# Fitting a helical minibinder to a PH domain

A surface that mixes greasy and polar side chains poses two problems at once. A binder must cover the hydrocarbon, yet offer partners to the polar groups it pulls out of water. Here that surface is a largely helical site on a PH domain-containing protein from Euteleostomi (bony vertebrates), and the binder has 80 residues.

Target sequence: MDRTHSVQLEGYLGRKHDLEAPNKRASNRSWNTLYCVLRNSELTFYKDAKSLALGVPYHGEEPFWLKNALCEVAADYKKKKHVFKLRLSNGSEWLFHGKDEDEMHTWLLGFNTAIIDSQSIKSKAQSLPLPPITTTDVNLTKKDKEKRFSFFPKKK

Starting binder sequence: MSLEERRRRIINRLLAVIYRKLDELPSEKDKRMIMRMLIIFKRRYAESGDAFFEFFYQQAKILLKVVDLRLKKYEKKQKQ

Predicted structure:
């Protein structure tokens, strides 16, 4: 892996476990402020910077690997501002909260860059994190293209 | 040049811009560069219908938003 081309970010984010699996709510859905480290297309979470220095991940969690993940603004989440969603390849969904628009967009860009980077490094196929349903945008949807960048099915 | 090679070159250009701008104070030159990338990706999508260019268009839009927010913040700070 080429470290000089990997996106690296670290800092505090709010995190909420929304779904454990498709259509299965996580048992603990509270918001926690965690020190998040994005490196080598993996996310590792620590209780705080002290725990990072000791090498002790939050609750002993394995890193999130971002290959085939999806990440977008959580436009349908109304309880907090500056929230974005991450769906991992195993179907779990996580919400993240930044303190302002800059922090939210910076991490969103970082996550999506890391997702692409993981696919470029490990596979020659240029697999994008796109919804599988809408690859045949033949014509008239040109005006609606920006509306169709939501990768998450809407819940009812 | 093959489609795969062309895509790889586009990815590498965007990644290089993104990496530099996540840690740096942006400039008006950086803003103009990202705006040119937006135009290129939009045109390539219109020509090919390839979702690859649509995805990168969206990432460039996010990057432009970050750049705009930081330039406005810097400008406000200079007035104080």
């Amino acid at each position: 892996m080429d470290r000089t081309h990997s996106v690296q970010l670290e800092g505090y984010l709010g995190r909420k476990h929304d779904l454990e699996a498709p259509n299965k709510r996580a048992s603990n859905r509270s918001w926690n402020t965690l020190y998040c480290v994005l490196r080598n297309s993996e996310l590792t979470f620590y209780k705080d910077a002290k725990s990072l220095a000791l090498g002790v991940p939050y609750h002993g969690e394995e890193p999130f690997w971002l290959k085939n993940a999806l990440c977008e603004v959580a436009a349908d989440y109304k309880k907090k501002k500056h929230v974005f969603k991450l769906r991992l390849s195993n179907g779990s969904e996580w919400l993240f909260h930044g303190k302002d628009e800059d922090e939210m967009h910076t991490w969103l860009l970082g996550f999506n860059t890391a997702i692409i980077d993981s696919q470029s490094i490990k596979s020659k196929a240029q697999s994008l994190p796109l919804p599988p349903i809408t690859t045949t945008d033949v014509n008239l949807t040109k005006k609606d293209k920006e509306k169709r960048f939501s990768f998450f099915p809407k819940k009812k | 040049m093959s489609l795969e090679e062309r895509r790889r070159r586009i990815i590498n250009r965007l990644l290089a811009v993104i990496y530099r701008k996540l840690d740096e104070l942006p400039s008006e030159k950086d803003k103009r560069m990202i705006m040119r990338m937006l135009i290129i990706f939009k045109r390539r999508y219109a020509e090919s219908g390839d979702a690859f260019f649509e995805f990168f268009y969206q990432q460039a839009k996010i990057l432009l938003k970050v750049v705009d927010l930081r330039l406005k913040k810097y400008e406000k700070k200079q007035k104080q």

All structures and effects on binding described here are computed with a model, and none is measured.

At the start, the binder's first helix lays Ile11, Leu15 and Ile18 along target Ile116, Thr113 and Leu109, while binder Tyr19 reaches the target's N-terminal segment. The binder's third helix runs from Phe55, near target Ile116, to Arg70, which forms a salt bridge with target Asp102. Each round mutates the best design so far, called the reference, and is compared with it. Mutated positions always belong to the binder.

## The face around target His105 and Leu109

In round 1, proline in place of Lys65 is a large predicted loss for binding. The lysine rests against target His105, whereas the mutant has no reliable docked position. Losing that contact may matter, and proline, which lacks a backbone NH, may also disturb the third helix.

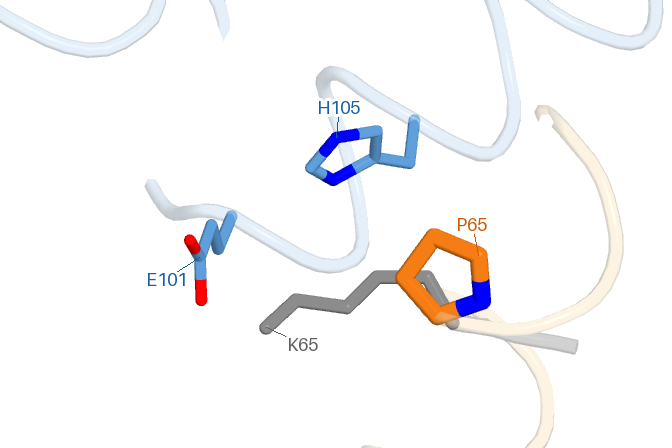
Proline in place of Lys65 near target Glu101 and His105, with the old side chain gray, the new one orange and target residues blue. These views use one predicted model apiece and draw its polar contacts as dashes; the text counts only contacts that most of the models share.

The round 2 mutant, with glutamate in place of Ile18, tyrosine in place of Phe55 and isoleucine in place of Leu63, should bind far less avidly than the reference. Ile18 and Leu63 both cover target Leu109, and Phe55 contacts target Asn112, Ile116, Leu130 and Phe151. The mutant cannot be placed with confidence. A charge beside Leu109 is a plausible cost, but no mutation is isolated.

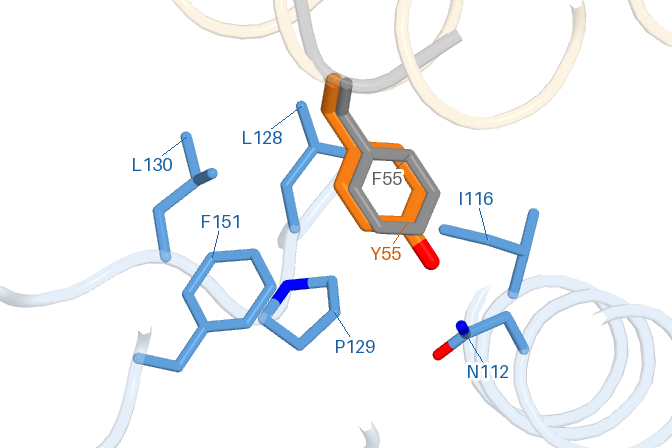
Tyrosine in place of Phe55, with target Asn112, Ile116, Leu130 and Phe151.

With isoleucine in place of Gln58 and phenylalanine in place of Gln59, the round 3 binder likely ranks far below the reference. Gln58 has no stable contact, but Gln59 hydrogen-bonds to target Asn112, which a phenyl ring cannot do. Position 59 may need a polar group, although the uncertain docking leaves this open.

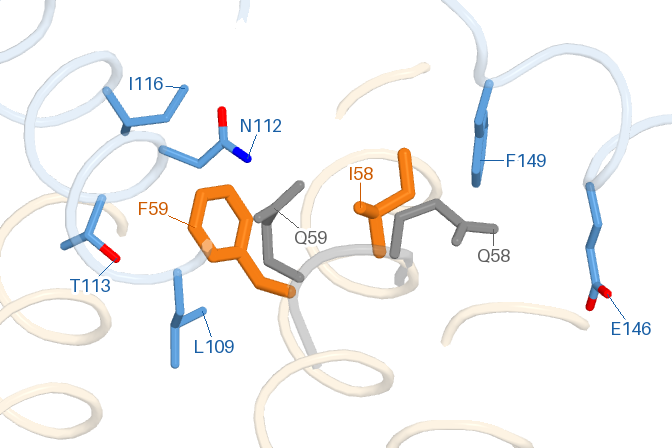
Isoleucine and phenylalanine in place of Gln58 and Gln59, with target Leu109, Asn112, Thr113 and Ile116.

Round 4 puts leucine in place of Ile18, isoleucine in place of Phe56 and valine in place of Leu69, and predicted affinity decreases. The original residues touch target Leu109 and Thr113, Ile116, and Glu101 and Asp102, respectively. All the replacements are nonpolar, so shape may be at issue, but there is no dependable complex to inspect.

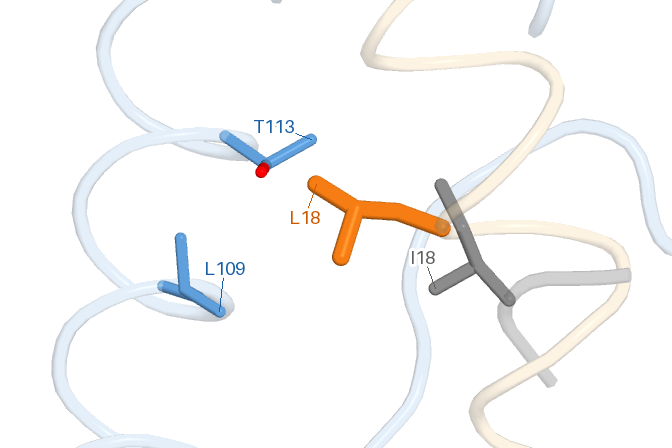
Leucine in place of Ile18, with target Leu109 and Thr113.

In round 5, leucine in place of Ile18 together with methionine in place of Leu22 is a predicted loss. These mutations reshape the side chains meeting target Leu109 and Thr113 and, for position 22, target Leu9. Docking is again unresolved. Leu18 is shared with the preceding round, which makes it a suspect without proving the case.

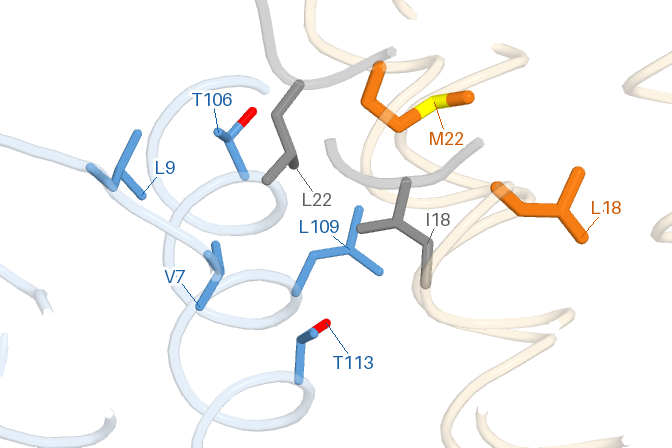
Leucine in place of Ile18 and methionine in place of Leu22, with target Leu9, Leu109 and Thr113.

## Along the binder's third helix

The round 6 mutant, with leucine in place of Phe52 and lysine in place of Gln58, should bind about as well as the reference. Neither original residue holds a steady contact. Leu52 only grazes target Ile116 and Ile133, and Lys58 finds no lasting partner. As the binder shifts, its Leu22 gains target Thr106 and its Gln59 loses the hydrogen bond to Asn112, changes that may offset each other. The reference stays.

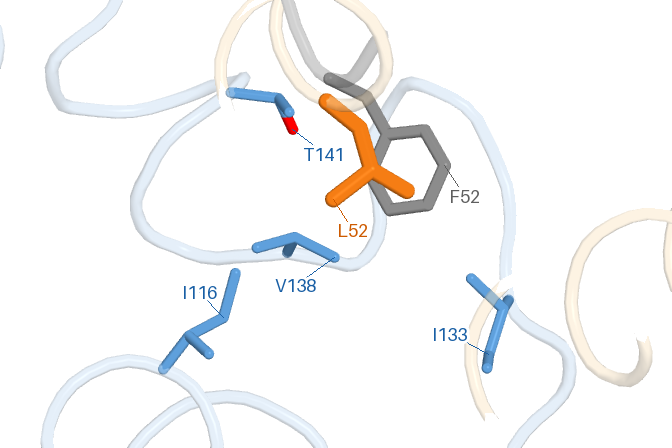
Leucine in place of Phe52, with target Ile116 and Ile133.

With leucine in place of Ile18 and tryptophan in place of Phe52, the round 7 binder likely ranks far below the reference. Position 18 again loses the isoleucine that fits target Leu109 and Thr113, while position 52 gains bulk where there was no steady contact. No credible binding geometry emerges to show which matters more.

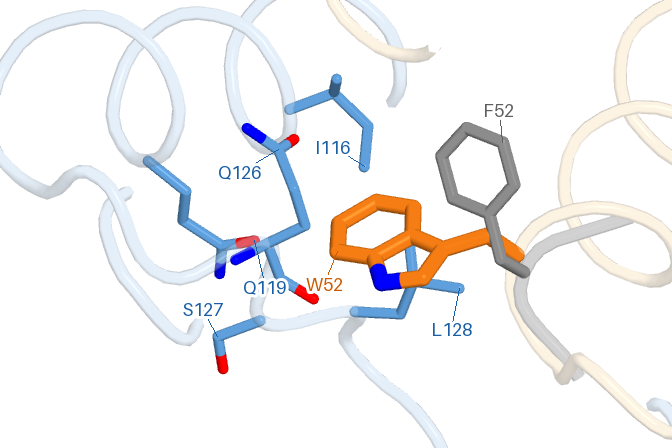
Tryptophan in place of Phe52, with target Ile116, Gln119 and Leu128.

Following glutamine in place of Lys65 in round 8, predicted affinity falls sharply. The contact with target His105 gives way to an undefined docking. Glutamine suits helices, so helix disruption cannot explain both this result and the one with proline. The lysine itself seems important, perhaps for its length or for its charge near the acidic end of the site.

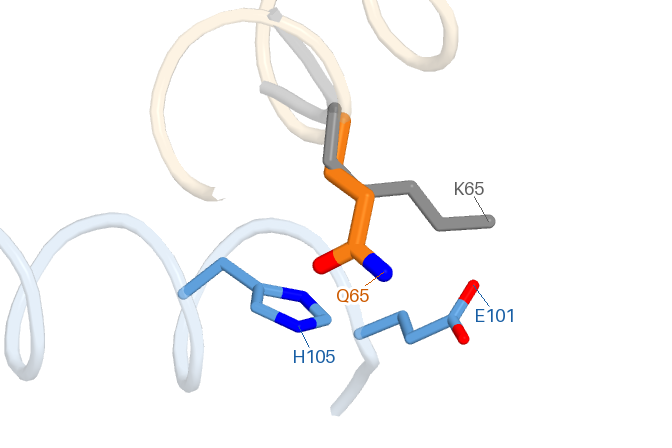
Glutamine in place of Lys65, with target Glu101 and His105.

In round 9, glutamate in place of Ala51 with glutamine in place of Glu54 is predicted to be roughly binding-neutral. Position 51 has no steady contact before or after, and position 54 gives up target Phe149 as the binder docks differently. That contact appears dispensable. The starting design remains the reference.

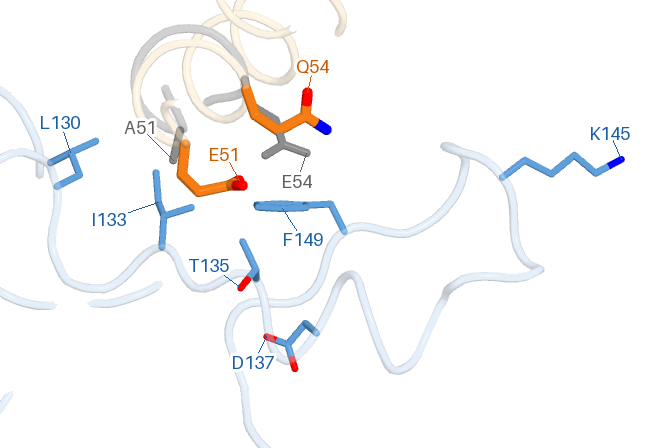
Glutamate in place of Ala51 and glutamine in place of Glu54, with target Lys145 and Phe149.

The round 10 mutant, with threonine in place of Ser2, lysine in place of Leu15 and glutamine in place of Phe55, should bind more avidly than the reference. In a new binding orientation, position 15 trades contact with target Thr113 for a salt bridge to Asp117. Gln55 gives up Asn112, Leu130 and Phe151, but keeps Ile116 and hydrogen-bonds to target Gln119. Position 2 remains uninvolved. Matching the site's polar edge probably helps, though the credit cannot be divided. All three mutations are carried forward.

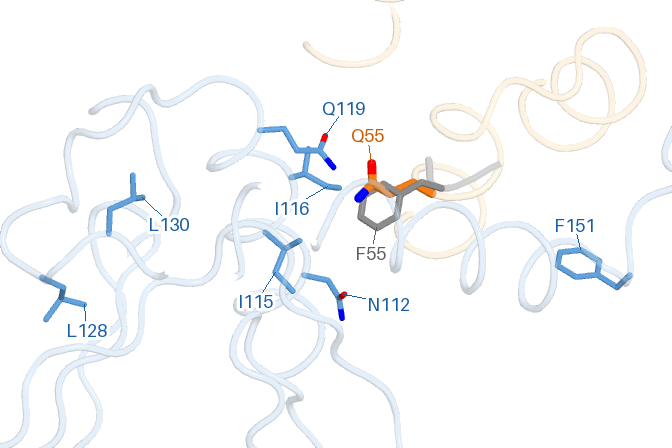
Glutamine in place of Phe55, with target Ile116, Gln119, Leu130 and Phe151.

With proline in place of Asp23 and asparagine in place of Gln59, the round 11 binder likely ranks above the reference. Position 23 lies in a loop, without steady target contact either way. By now Gln59 hydrogen-bonds to target Thr113 and the backbone of Leu109. The shorter Asn59 lets go of Leu109, but retains the Thr113 bond and its contacts with Asn112 and Ile116.

These contacts alone do not explain the improvement. A stiffer loop or the altered docking could contribute, and both mutations enter the reference.

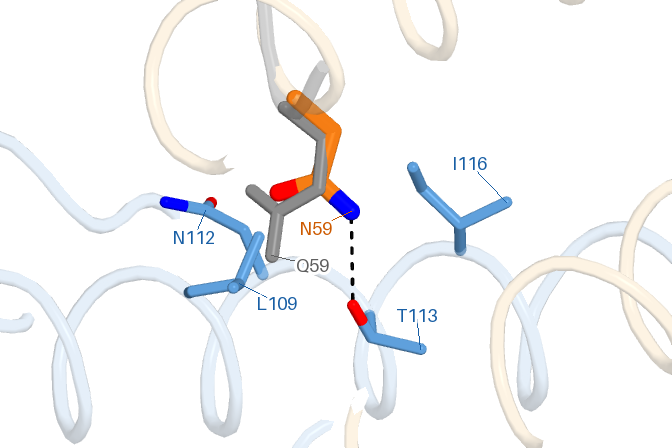
Asparagine in place of Gln59, with target Leu109, Asn112, Thr113 and Ile116.

## The first helix against target Leu109 and Thr113

Following phenylalanine in place of Leu14 in round 12, predicted affinity increases. The leucine touches target Thr113, whereas the ring settles on Leu109, and the accompanying shift costs binder Leu69 its contact with Asp102. Because this mutation stands alone, the gain belongs to it, plausibly through better burial of Leu109 under a broad nonpolar face. Phe14 is kept.

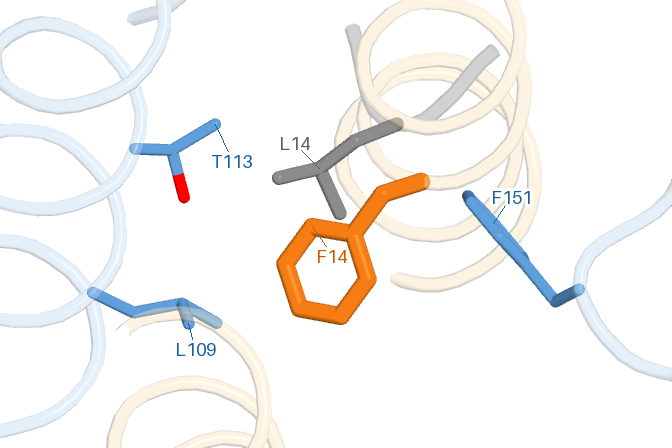
Phenylalanine in place of Leu14, with target Leu109 and Thr113.

In round 13, valine in place of Ile18 with tyrosine in place of Phe41 is a predicted gain. Val18 preserves the contacts with target Leu109 and Thr113, while position 41, on the second helix, parts from target Phe151 as the binder shifts. Valine keeps the β-branching that leucine lacks, in a smaller volume, and may fit more closely. Its effect is not separated from that of Tyr41, and both pass into the reference.

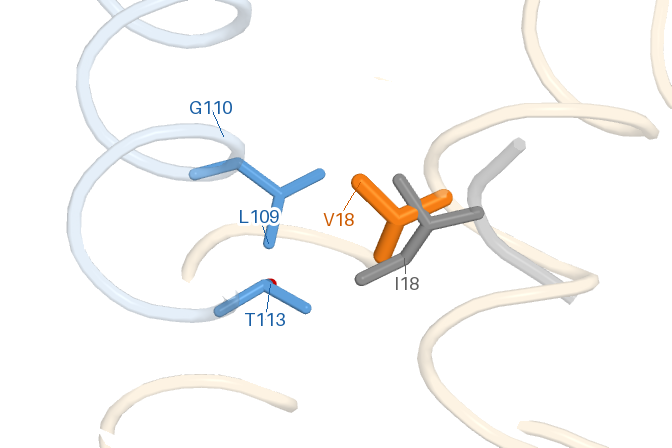
Valine in place of Ile18, with target Leu109, Gly110 and Thr113.

## Binder position 19 and the edges of the site

The round 14 mutant, with histidine in place of Tyr19 and arginine in place of Gln55, should bind less avidly than the reference. Tyr19 now lies against target Gln8, Leu38, Gly110 and Thr113, and hydrogen-bonds to the backbone of Gly110 and Ala114. The smaller, more polar His19 holds none of these contacts. Arg55 keeps Ile116 but loses the Gln119 bond, and contact with Thr113 passes from binder Val18 to Phe14. Either mutation could account for the decline.

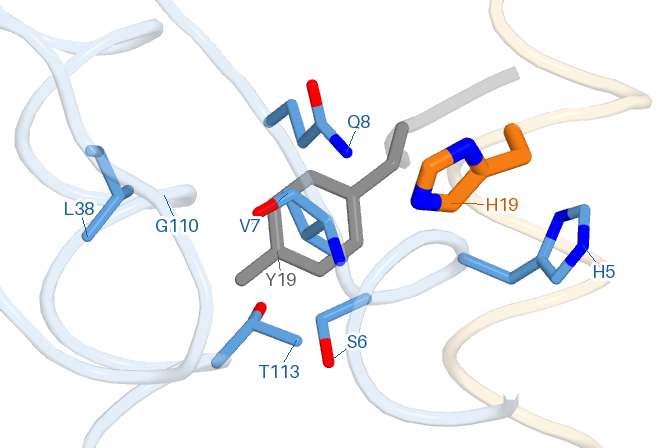
Histidine in place of Tyr19, with target Gln8, Leu38, Gly110 and Thr113.

With arginine in place of Tyr19 and glutamate in place of Leu69, the round 15 binder likely ranks far below the reference. Arg19 leaves the tyrosine's niche for the backbone of target Thr4 and His5. Glu69 still touches target Glu101 and adds a hydrogen bond to His105, but brings negative charge close to Glu101 and Asp102. Binder Leu22 takes over Leu109 from Phe14, and Glu54 reaches Phe149. The new contacts apparently cannot repay the vacated niche and the likely repulsion.

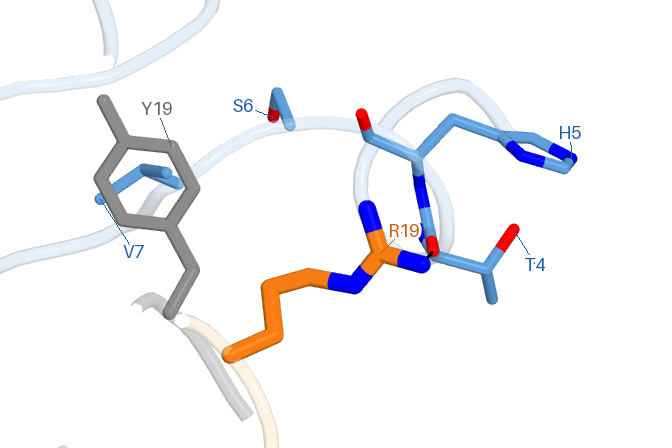
Arginine in place of Tyr19, with target Thr4 and His5.

Following phenylalanine in place of Tyr19 in round 16, predicted affinity is essentially maintained. Despite a shift, the ring still meets target Gln8, Leu38, Gly110 and Thr113, and the backbone hydrogen bonds disappear with the hydroxyl. This suggests that the six-membered ring supplies most of the position's value. The reference retains tyrosine.

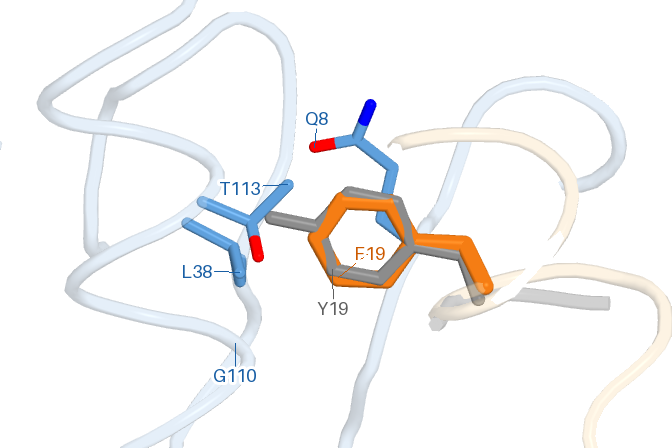
Phenylalanine in place of Tyr19, with target Gln8, Leu38, Gly110 and Thr113.

In round 17, asparagine in place of both Arg8 and Gln55, with glycine in place of Leu69, is a predicted loss. Arg8 forms a salt bridge with target Asp117 and hydrogen-bonds to its backbone and to Ser120, whereas Asn8 merely brushes Ile121. Asn55 keeps Ile116 without the Gln119 bond, and Gly69 loses Glu101. Binder Val18 and Asn59 also slip from Thr113 and Ile116, respectively. Shortening side chains at both ends of the site seems to loosen the whole fit.

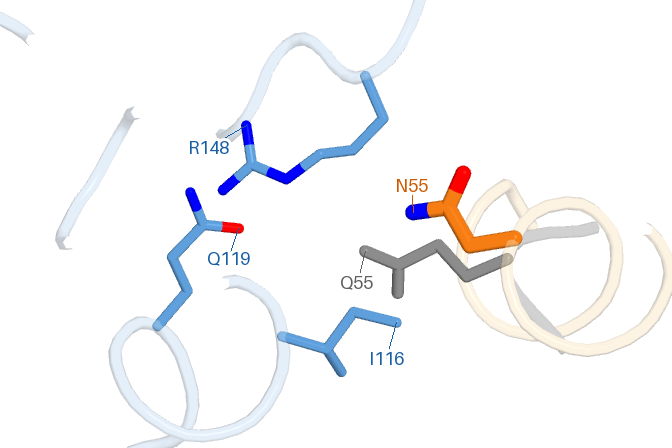
Asparagine in place of Gln55, with target Ile116 and Gln119.

The round 18 mutant, with isoleucine in place of Val66, should bind much as the reference does. The larger side chain keeps target His105 and adds Thr106 and Leu109, while binder Asn59 moves from Ile116 to Leu109. Wider contact brings no evident benefit here, so valine stays.

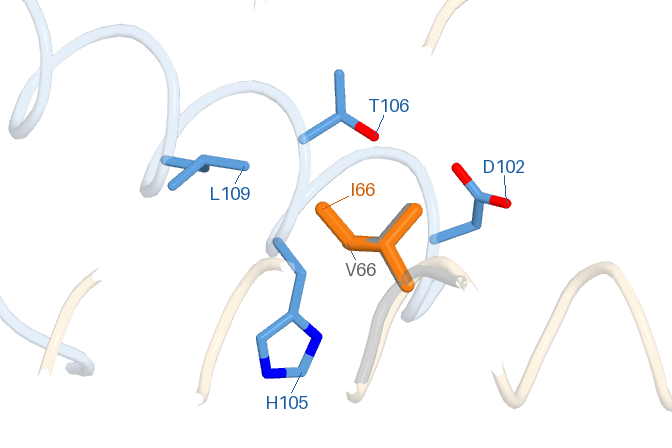
Isoleucine in place of Val66, with target His105, Thr106 and Leu109.

With proline in place of Tyr19 and serine in place of Phe56, the round 19 binder likely ranks far below the reference. It docks differently, with Pro19 out of the tyrosine's niche and only skimming target Glu10 and Tyr35. Ser56 has faint contact with Ile116 and Gln119, where the phenylalanine rested on Ile116. Removing both rings probably strips away needed packing, and proline may also distort the first helix.

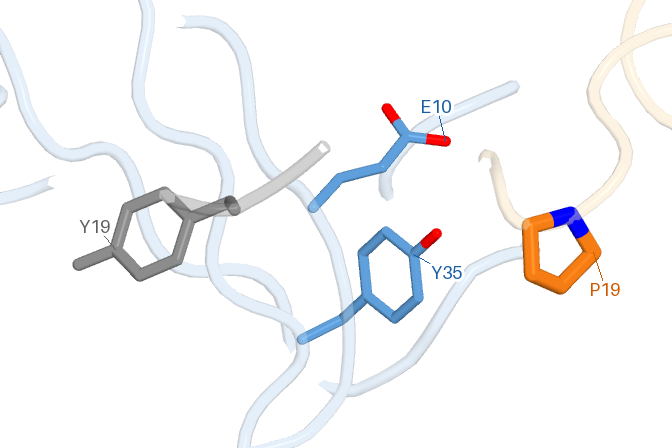
Proline in place of Tyr19, with target Glu10 and Tyr35.

## What the target asks of a binder

The best design is the one from round 13, which combines Thr2, Phe14, Lys15, Val18, Pro23, Tyr41, Gln55 and Asn59. It is predicted to bind far better than the starting design, through a confidently modelled interface.

Final binder sequence: MTLEERRRRIINRFKAVVYRKLPELPSEKDKRMIMRMLIIYKRRYAESGDAFFEQFYQNAKILLKVVDLRLKKYEKKQKQ

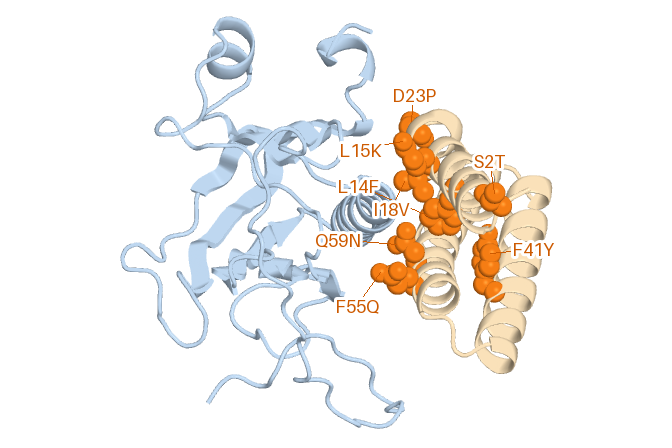
The final complex, with the target pale blue, the binder pale orange and side chains that differ from the start as orange spheres.

The predictions favor a nonpolar center. Binder Phe14, Val18, Ile62 and Leu63 surround target Leu109, while Ile11 and Phe56 cover Ile116. Position 19 suits tyrosine or phenylalanine against target Gln8, Leu38 and Gly110, and position 66 accepts valine or isoleucine against His105.

Around that center, they favor polar side chains matched to their partners. Binder Arg8 and Lys15 pair with target Asp117, and Arg70 with Asp102. The amides of Gln55 and Asn59 hydrogen-bond to target Gln119 and Thr113, and Lys65 lies beside His105.

The clearest thing to avoid is replacing Lys65, where both single mutations bring large predicted losses. Combined mutations argue, less decisively, against leucine or glutamate at 18, histidine, arginine or proline at 19, phenylalanine at 59, removal of the ring at 56, shortening Arg8 or Gln55, and an acidic residue at 69 facing target Glu101 and Asp102.